# Changing a minibinder against a Catellatospora GGDEF domain-containing protein

Target sequence: MWSAALVSISVDVFLRNDSGNLVILTTPPDESDLVGHDDTRHTLWGSPAVRALGATVVVGLSIGDVWVDFVALDDLVNDCELILKHLADVAAASGRGEDYIRFRIGNLRAATERARAHRAGVVIWAGHGDLVYAARPAGDADPTAA

Starting binder: MKLSEAQKRALASVAEKLRRYARSLRKNPAGLVIKVSWKPPGAGSDAPREEVTISVPADELEAVAERILEALREQQ

This is the structural model for those sequences.
Amino acid sequence: MWSAALVSISVDVFLRNDSGNLVILTTPPDESDLVGHDDTRHTLWGSPAVRALGATVVVGLSIGDVWVDFVALDDLVNDCELILKHLADVAAASGRGEDYIRFRIGNLRAATERARAHRAGVVIWAGHGDLVYAARPAGDADPTAA
Amino acid sequence: MKLSEAQKRALASVAEKLRRYARSLRKNPAGLVIKVSWKPPGAGSDAPREEVTISVPADELEAVAERILEALREQQ
């Protein structure tokens, strides 16, 4: 008996190895992968306030899980910076506190740094909803395909 | 078997990620490789991480996740 209100969005690093297999580099257990309760897809990340800032990557969370390839990591970081620059307004619009948002932004940025170290992407996900891709690599395969 | 707290958290993370991946690809699930890393207990901030790689075939994603979760419940 699970509901969307009990589901938490997390961030992990992903890449494809030389054999073409999808590899998830999980967030280390001594670090945090928290991105928010599932309702923050609509109340925060894909909210009108965040869209109005010009965010382009995190807003996809309102559609589904977001897969960010290596080449789009700077776009994700830019979204994080936009939100931090306008944090009080975003917090008021979302109904979440500034510390809640700042912590999750920190987790996204930490994952981005781990991804850069591996020339990899990040996935922001809870395992339901549509798949949203930011800057899919050249070729036809998506990051979840066999 | 005795598992450290770091190992328990790592296994719980693996199980959750296997289930998320299986749900995402319900029509045509693929196998998944998961790499888990952690700093050893008591290690300094610049110590190298230890890591494990787990490869799970497509037709075993949910079964392996459930076995991990059951093992973790027995630890509590």

Nothing here is measured: all structures and effects on binding are computed predictions.

## R23Q + L32Y + S37W

Could these changes cost the binder some of its grip?

Result: Yes, the predicted grip loosens. In the starting binder, helix residue Arg23 hydrogen-bonds to the backbone of target Ala126 and Gly127. On the binder's strand, Leu32 rests against target Leu22, and Ser37 grazes target Pro28 and Pro29. The variant cannot be placed reliably, and no single change can be blamed. The start remains the running best.

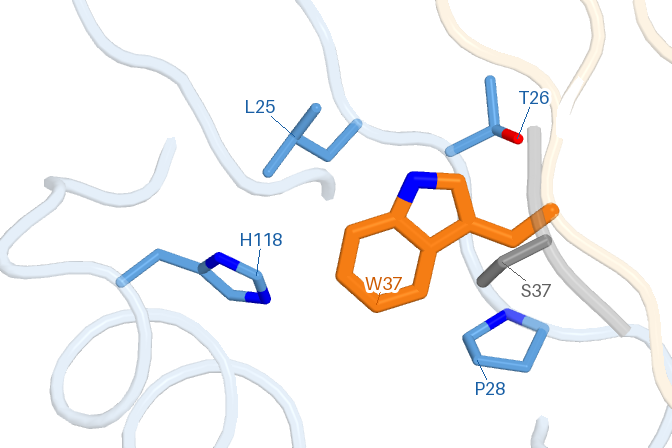
S37W, with the old side chain gray, the new one orange, and target Leu25, Thr26, Pro28 and His118 blue. In every panel, a dashed line is a polar contact in that particular model; only those that persist from model to model count as bonds in the text.

## K17Y

Can I order K17Y without worrying about losing binding?

Result: No, binding is expected to drop. Lys17, on the binder's first helix, forms salt bridges with target Asp12 and Asp33. Neutral tyrosine cannot replace that charge pairing, which may explain why no dependable binding position emerges.

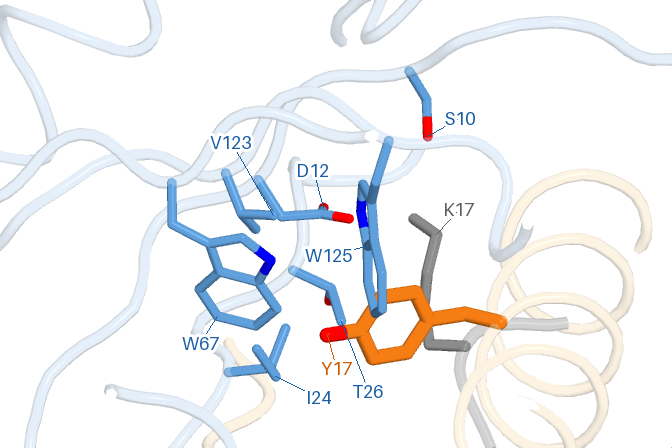
K17Y laid onto the earlier pose, near target Ser10, Asp12, Thr26 and Trp125.

## R9W + K17T + R23K

Does this design gain or lose affinity compared with the running best?

Result: It loses predicted affinity. All the changes lie on the binder's first helix, where Arg9 only brushes target Pro29. Thr17 lacks the charge that pairs with the target's aspartates, and Lys23 lacks arginine's broad hydrogen-bonding head. Either could matter, but the modelled complex is too uncertain to tell.

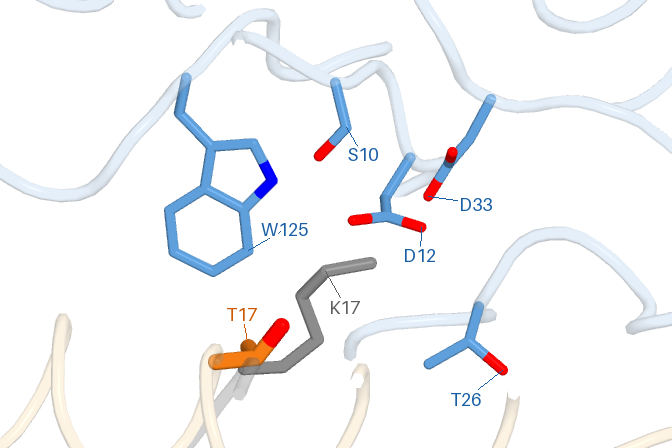
K17T laid onto the earlier pose, near target Asp12, Thr26 and Asp33.

## R20Q + Y21L + R49D

Is this variant predicted to bind more strongly?

Result: No, it is predicted to bind more weakly. Binder Arg20 hydrogen-bonds to target Ser8, Ser10 and Trp125, while binder Tyr21 lies against target Leu22 and Trp125. Arg49, in a binder loop, pairs with target Asp30 and Glu31, which could repel an aspartate. The variant has no trustworthy placement, and the effects cannot be separated.

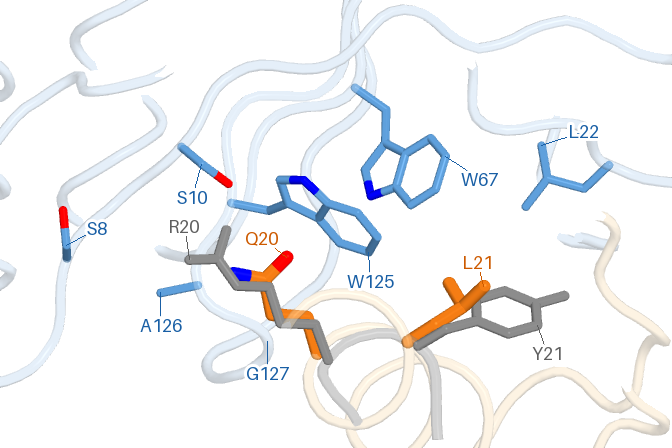
R20Q + Y21L with target Ser8, Ser10, Leu22 and Trp125.

## V36E + S37I

Is this pair positive, negative or null for affinity?

Result: Negative, by prediction. Binder strand residues Val36 and Ser37 only skim the target loop at Thr26, Pro28 and Pro29. The changes add charge and bulk, but such light contacts do not explain the loss, and the new arrangement is unresolved.

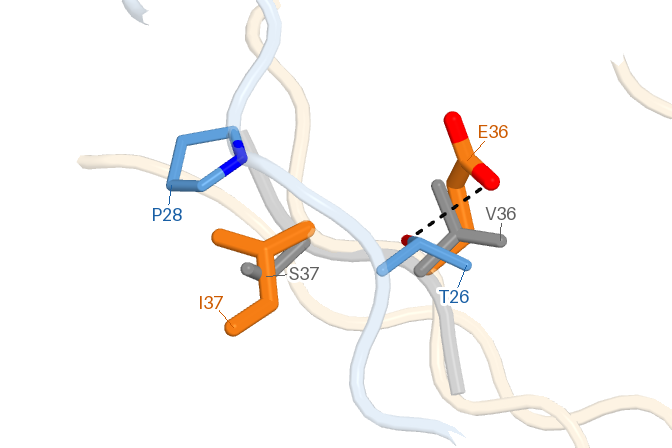
V36E + S37I with target Thr26 and Pro28.

## S37V

Could S37V alone cost the binder some grip?

Result: Yes, the computed grip loosens. Replacing the binder's small, polar Ser37 is enough to leave the complex uncertain. A branched or bulky side chain may fit poorly beside target Pro28 and Pro29, which would agree with the tryptophan and isoleucine designs.

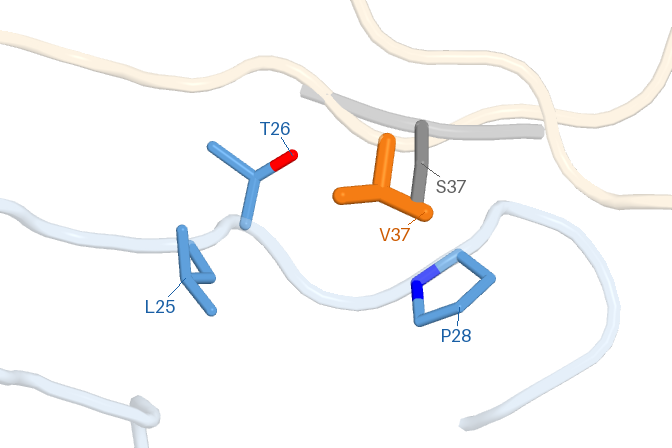
S37V with target Leu25, Thr26 and Pro28.

## R9G + L25I + S37I

Can I order this combination without risking binding?

Result: No, predicted binding drops. Glycine at position 9 may loosen the binder's helix, L25I reshapes a loop residue that leans on target Thr144, and Ile37 again adds branching to the binder's strand. Without a reliable complex, these remain possibilities.

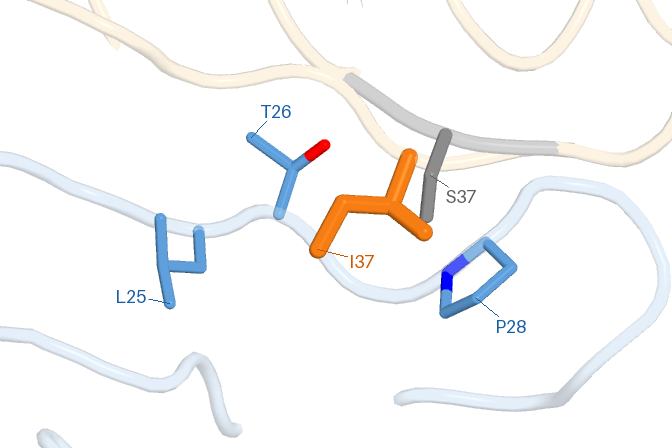
S37I laid onto the earlier pose, near target Leu25, Thr26 and Pro28.

## P29M

Does P29M gain or lose affinity?

Result: It loses computed affinity. The binder's Pro29 sits in a loop with no lasting target contact, and the methionine variant cannot be placed with confidence. Contacts do not explain this, though proline may help hold the loop's shape.

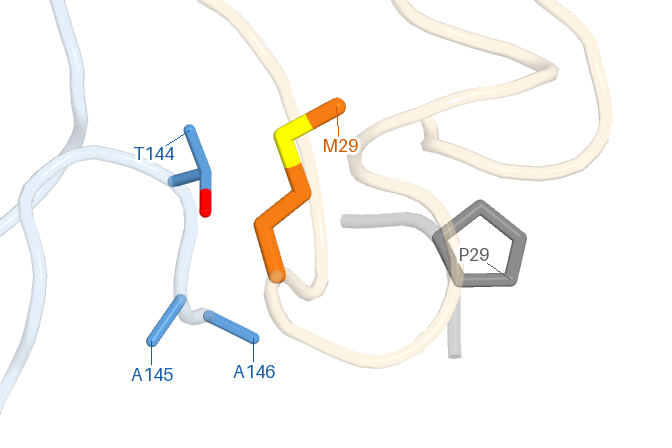
P29M laid onto the earlier pose, near target Thr144, Ala145 and Ala146.

## V33L

Is V33L predicted to bind more strongly?

Result: No, predicted binding is comparable. Binder strand residue Val33 makes backbone hydrogen bonds with target Leu22 and Ile24 and touches target Val23. Leucine keeps all this and also reaches target Asn21, suggesting that backbone pairing matters more here than side-chain size. The start remains the running best.

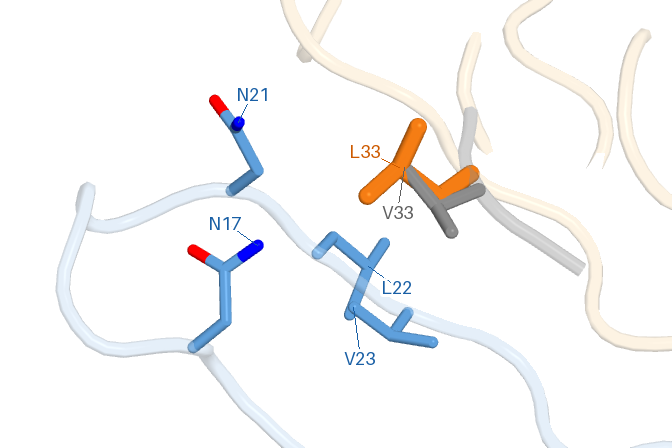
V33L with target Asn17, Asn21, Leu22 and Val23.

## K35I + S37P + R49Y

How does this combination rate for affinity: positive, negative or null?

Result: Positive, by prediction. Binder Ile35 keeps lysine's backbone bonds to target Ile24 and Thr26 while offering a fully nonpolar side chain to target Val23 and Leu25. Binder Pro37 settles against target Pro29, which serine only grazes. Binder Tyr49 also meets that proline, giving up arginine's salt bridges to target Asp30 and Glu31.

Better nonpolar packing may outweigh the lost charge pairing, although no change is tested alone. This design becomes the running best.

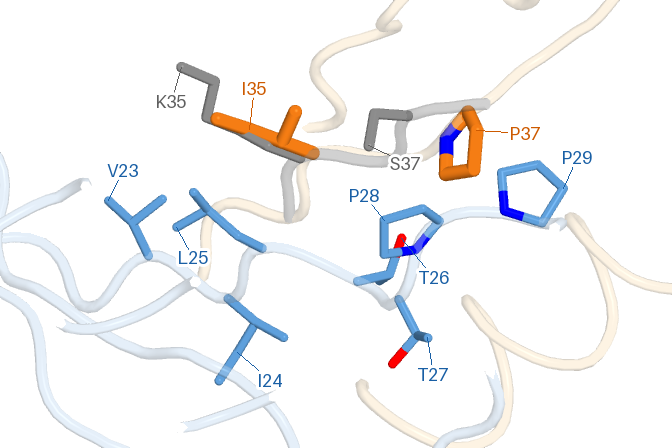
K35I + S37P with the target stretch from Val23 to Pro29.

## R20F + K27L

Could this pair cost the binder some grip?

Result: No, the modelled grip stays about as before. Binder Phe20 gives up arginine's hydrogen bonds and lies against target Asp65, Trp67, Val123 and Trp125. In the binder loop, Leu27 reaches target Leu22 and Trp67, whereas lysine has no steady partner. The binder shifts, and its Lys17 loses the salt bridge to target Asp33. Gains and losses seem to cancel, and neither change is kept.

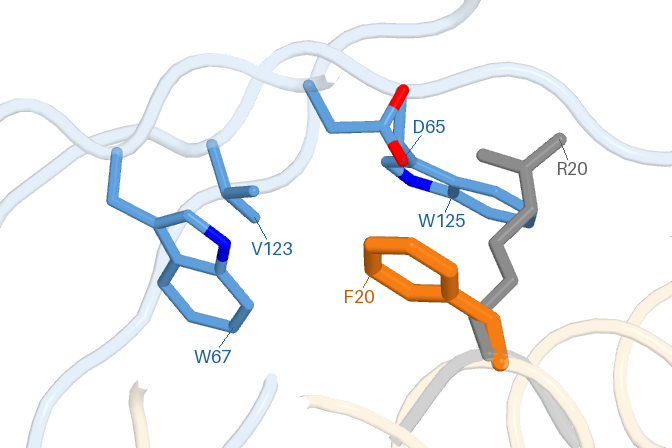
R20F with the old binder laid onto the new pose, near target Asp65, Trp67, Val123 and Trp125.

## R20F + A30D

Can I order this pair without worrying about binding?

Result: No, binding is expected to fall sharply. Binder loop residue Ala30 lightly touches target Asn21, and the variant finds no convincing placement. Since Phe20 is tolerated in the previous binder, suspicion falls on the larger, charged aspartate, though the absence of K27L could also matter.

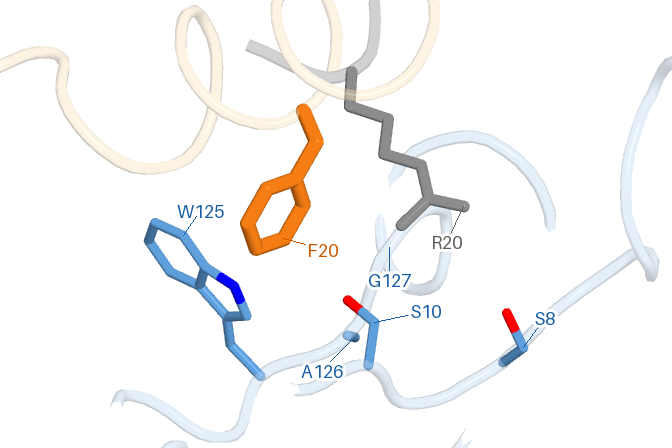
R20F with target Ser8, Ser10, Trp125, Ala126 and Gly127.

## R20K + Y21H

Does this design gain or lose affinity against the running best?

Result: It loses a great deal of predicted affinity. At binder position 20, lysine keeps the charge but may not reproduce arginine's hydrogen bonds. At position 21, histidine offers less surface than tyrosine for target Leu22 and Trp125. The complex is unresolved, so either change or both may be responsible.

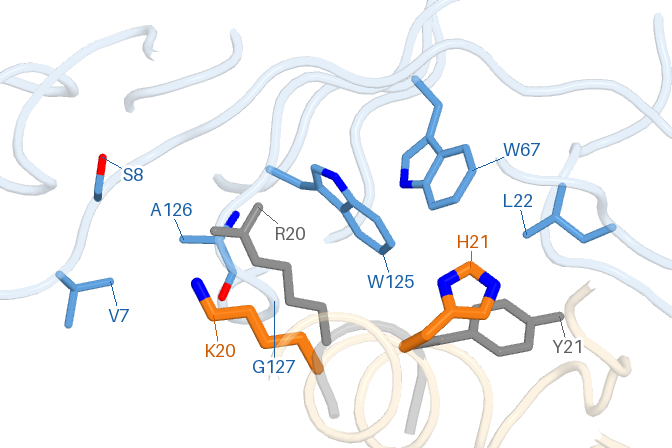
R20K + Y21H laid onto the earlier pose, near target Ser8, Leu22, Trp67 and Trp125.

## L32I + L69E

Is this variant predicted to bind more strongly?

Result: Yes, it is predicted to bind much more strongly. Binder Ile32 keeps leucine's contact with target Leu22 and adds target Ile24, while binder Gly31 gains a backbone hydrogen bond with target Leu22. Isoleucine favors strands and may improve the pairing. Position 69, on the binder's second helix, has no steady target contact before or after, but could contribute indirectly. Both changes enter the running best.

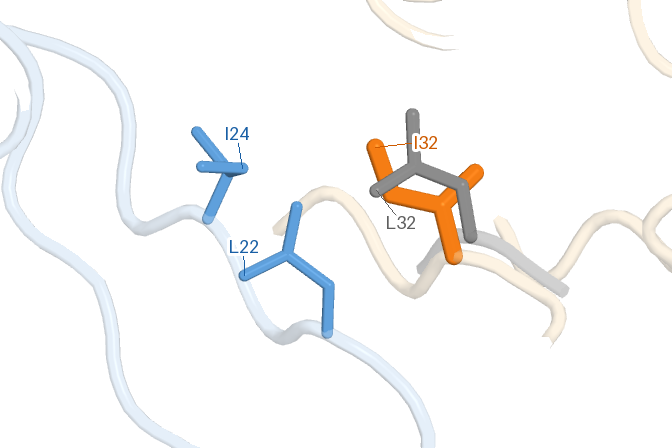
L32I with target Leu22 and Ile24.

## A30V

Is A30V positive, negative or null for affinity?

Result: Strongly negative, by prediction. Binder Ala30 brushes target Gly20 and Asn21, whereas valine brushes target Arg16 and Leu22. Binder Tyr21 gains contact with target Ile24, but binder Ile32 loses it, and binder Gly31 loses its hydrogen bond to target Asn21. Extra bulk probably disturbs the entry to the strand, which also fits the A30D design.

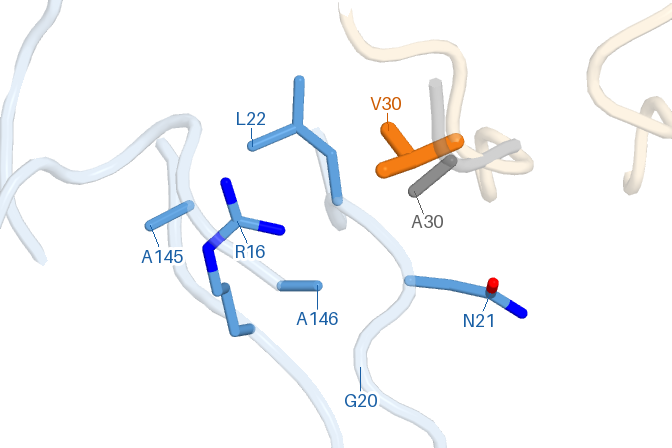
A30V with target Arg16, Gly20, Asn21 and Leu22.

## R20F + A30D + V33T

Could this combination cost the binder some grip?

Result: Yes, the predicted grip loosens greatly. Binder Thr33 preserves valine's contacts, but the binder shifts, and its Phe20 meets target Trp2, Val7 and Ala126 through Gly129. Binder Gly31 loses its bonds to target Asn21 and Leu22, and binder Arg23 its bond to target Gly127. Added packing around target Pro28 apparently cannot compensate. A larger residue at binder position 30 is again a suspect.

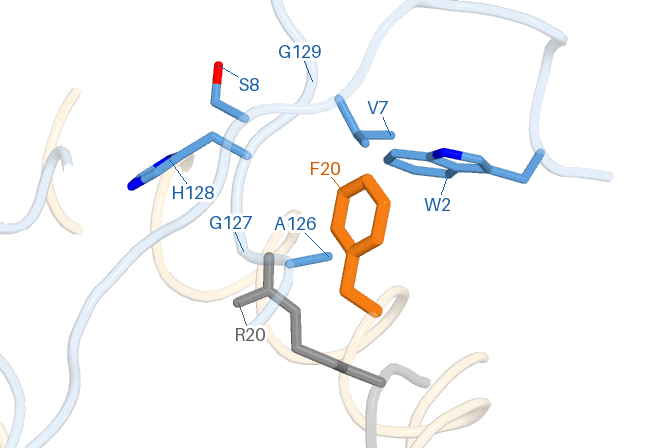
R20F with target Trp2, Val7 and Ala126 through Gly129.

## R20I + V33T

Can I order this pair without fear of losing binding?

Result: Yes, binding is expected to improve. Binder Ile20 drops arginine's hydrogen bonds but stays against target Trp125 and Ala126, a surface that plausibly suits a nonpolar side chain. Binder Thr33 maintains the strand pairing.

Elsewhere, binder Lys17 gains a hydrogen bond to target Ser10, and binder Arg9 gains one to target Pro29. Against that, binder Gly31 loses its backbone bonds to the target, binder Pro37 leaves target Pro29, and binder Glu16 nears the like-charged target Asp33. These mixed contacts only partly explain the gain. Both changes join the running best.

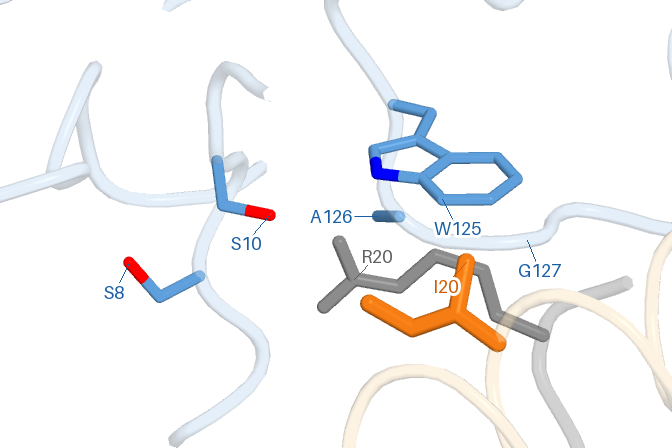
R20I with target Ser8, Ser10, Trp125, Ala126 and Gly127.

## V36A

Does V36A gain or lose affinity compared with the running best?

Result: It gains predicted affinity. Valine and alanine both only graze target Thr26, so the smaller side chain probably acts by letting its neighbors settle. Binder Ser13 gains a hydrogen bond to target Thr26, binder Ile34 meets target Ile24, and binder Pro37 moves from target Thr26 to Thr27. Binder Arg9 and Ile35 each give up a hydrogen bond, to target Pro29 and Thr26 respectively, though the strand pairing persists. The change is kept.

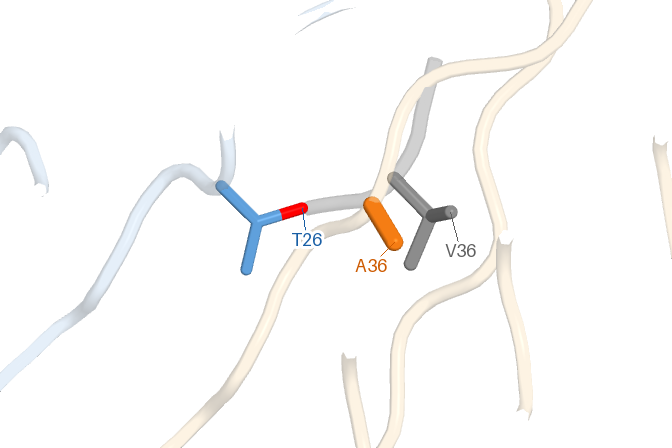
V36A with target Thr26.

## R20I + L32I + V33T + K35I + V36A + S37P + R49Y + L69E

These changes together make the overall best design, which has a confidently modelled interface and is predicted to bind far better than the start.

Final binder: MKLSEAQKRALASVAEKLRIYARSLRKNPAGITIIAPWKPPGAGSDAPYEEVTISVPADELEAVAERIEEALREQQ

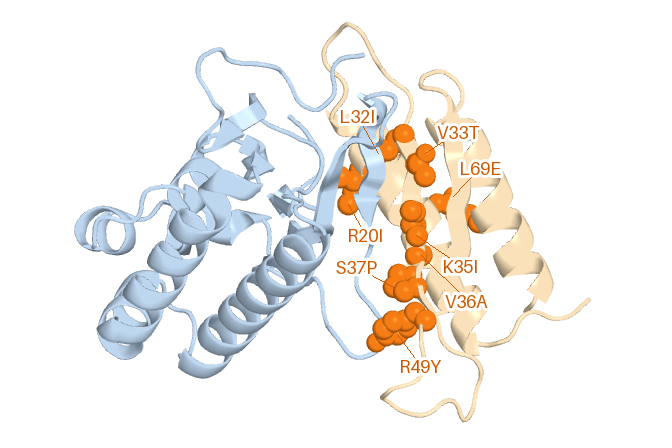
The whole final complex, with the target pale blue, the binder pale orange and side chains that differ from the start as orange spheres.

## What this target wants from a binder

The predictions favor a binder strand whose positions 33 and 35 pair with the backbone of target Leu22, Ile24 and Thr26. Isoleucines at binder positions 32, 34 and 35 cover the target's nonpolar stretch from Leu22 to Leu25, while position 33 accepts valine, leucine or threonine. Alanine is preferred to valine at 36. Binder Pro37 and Tyr49, introduced together with Ile35, meet the target's proline-rich loop.

On the binder's helix, the predictions favor positive Lys17 facing target Asp12 and Asp33, aromatic Tyr21 against target Leu22 and Trp125, and Arg23 bonding to the backbone of target Ala126. Binder position 20 need not be charged: isoleucine serves well beside target Trp125, at least alongside V33T.

The clearest things to avoid in the binder, each predicted to weaken binding alone, are valine at 30 or 37, tyrosine at 17 and methionine in place of Pro29. The combined changes suggest the same broader cautions: keep position 30 small, keep the charge at 17, and keep branched or bulky side chains away from 37.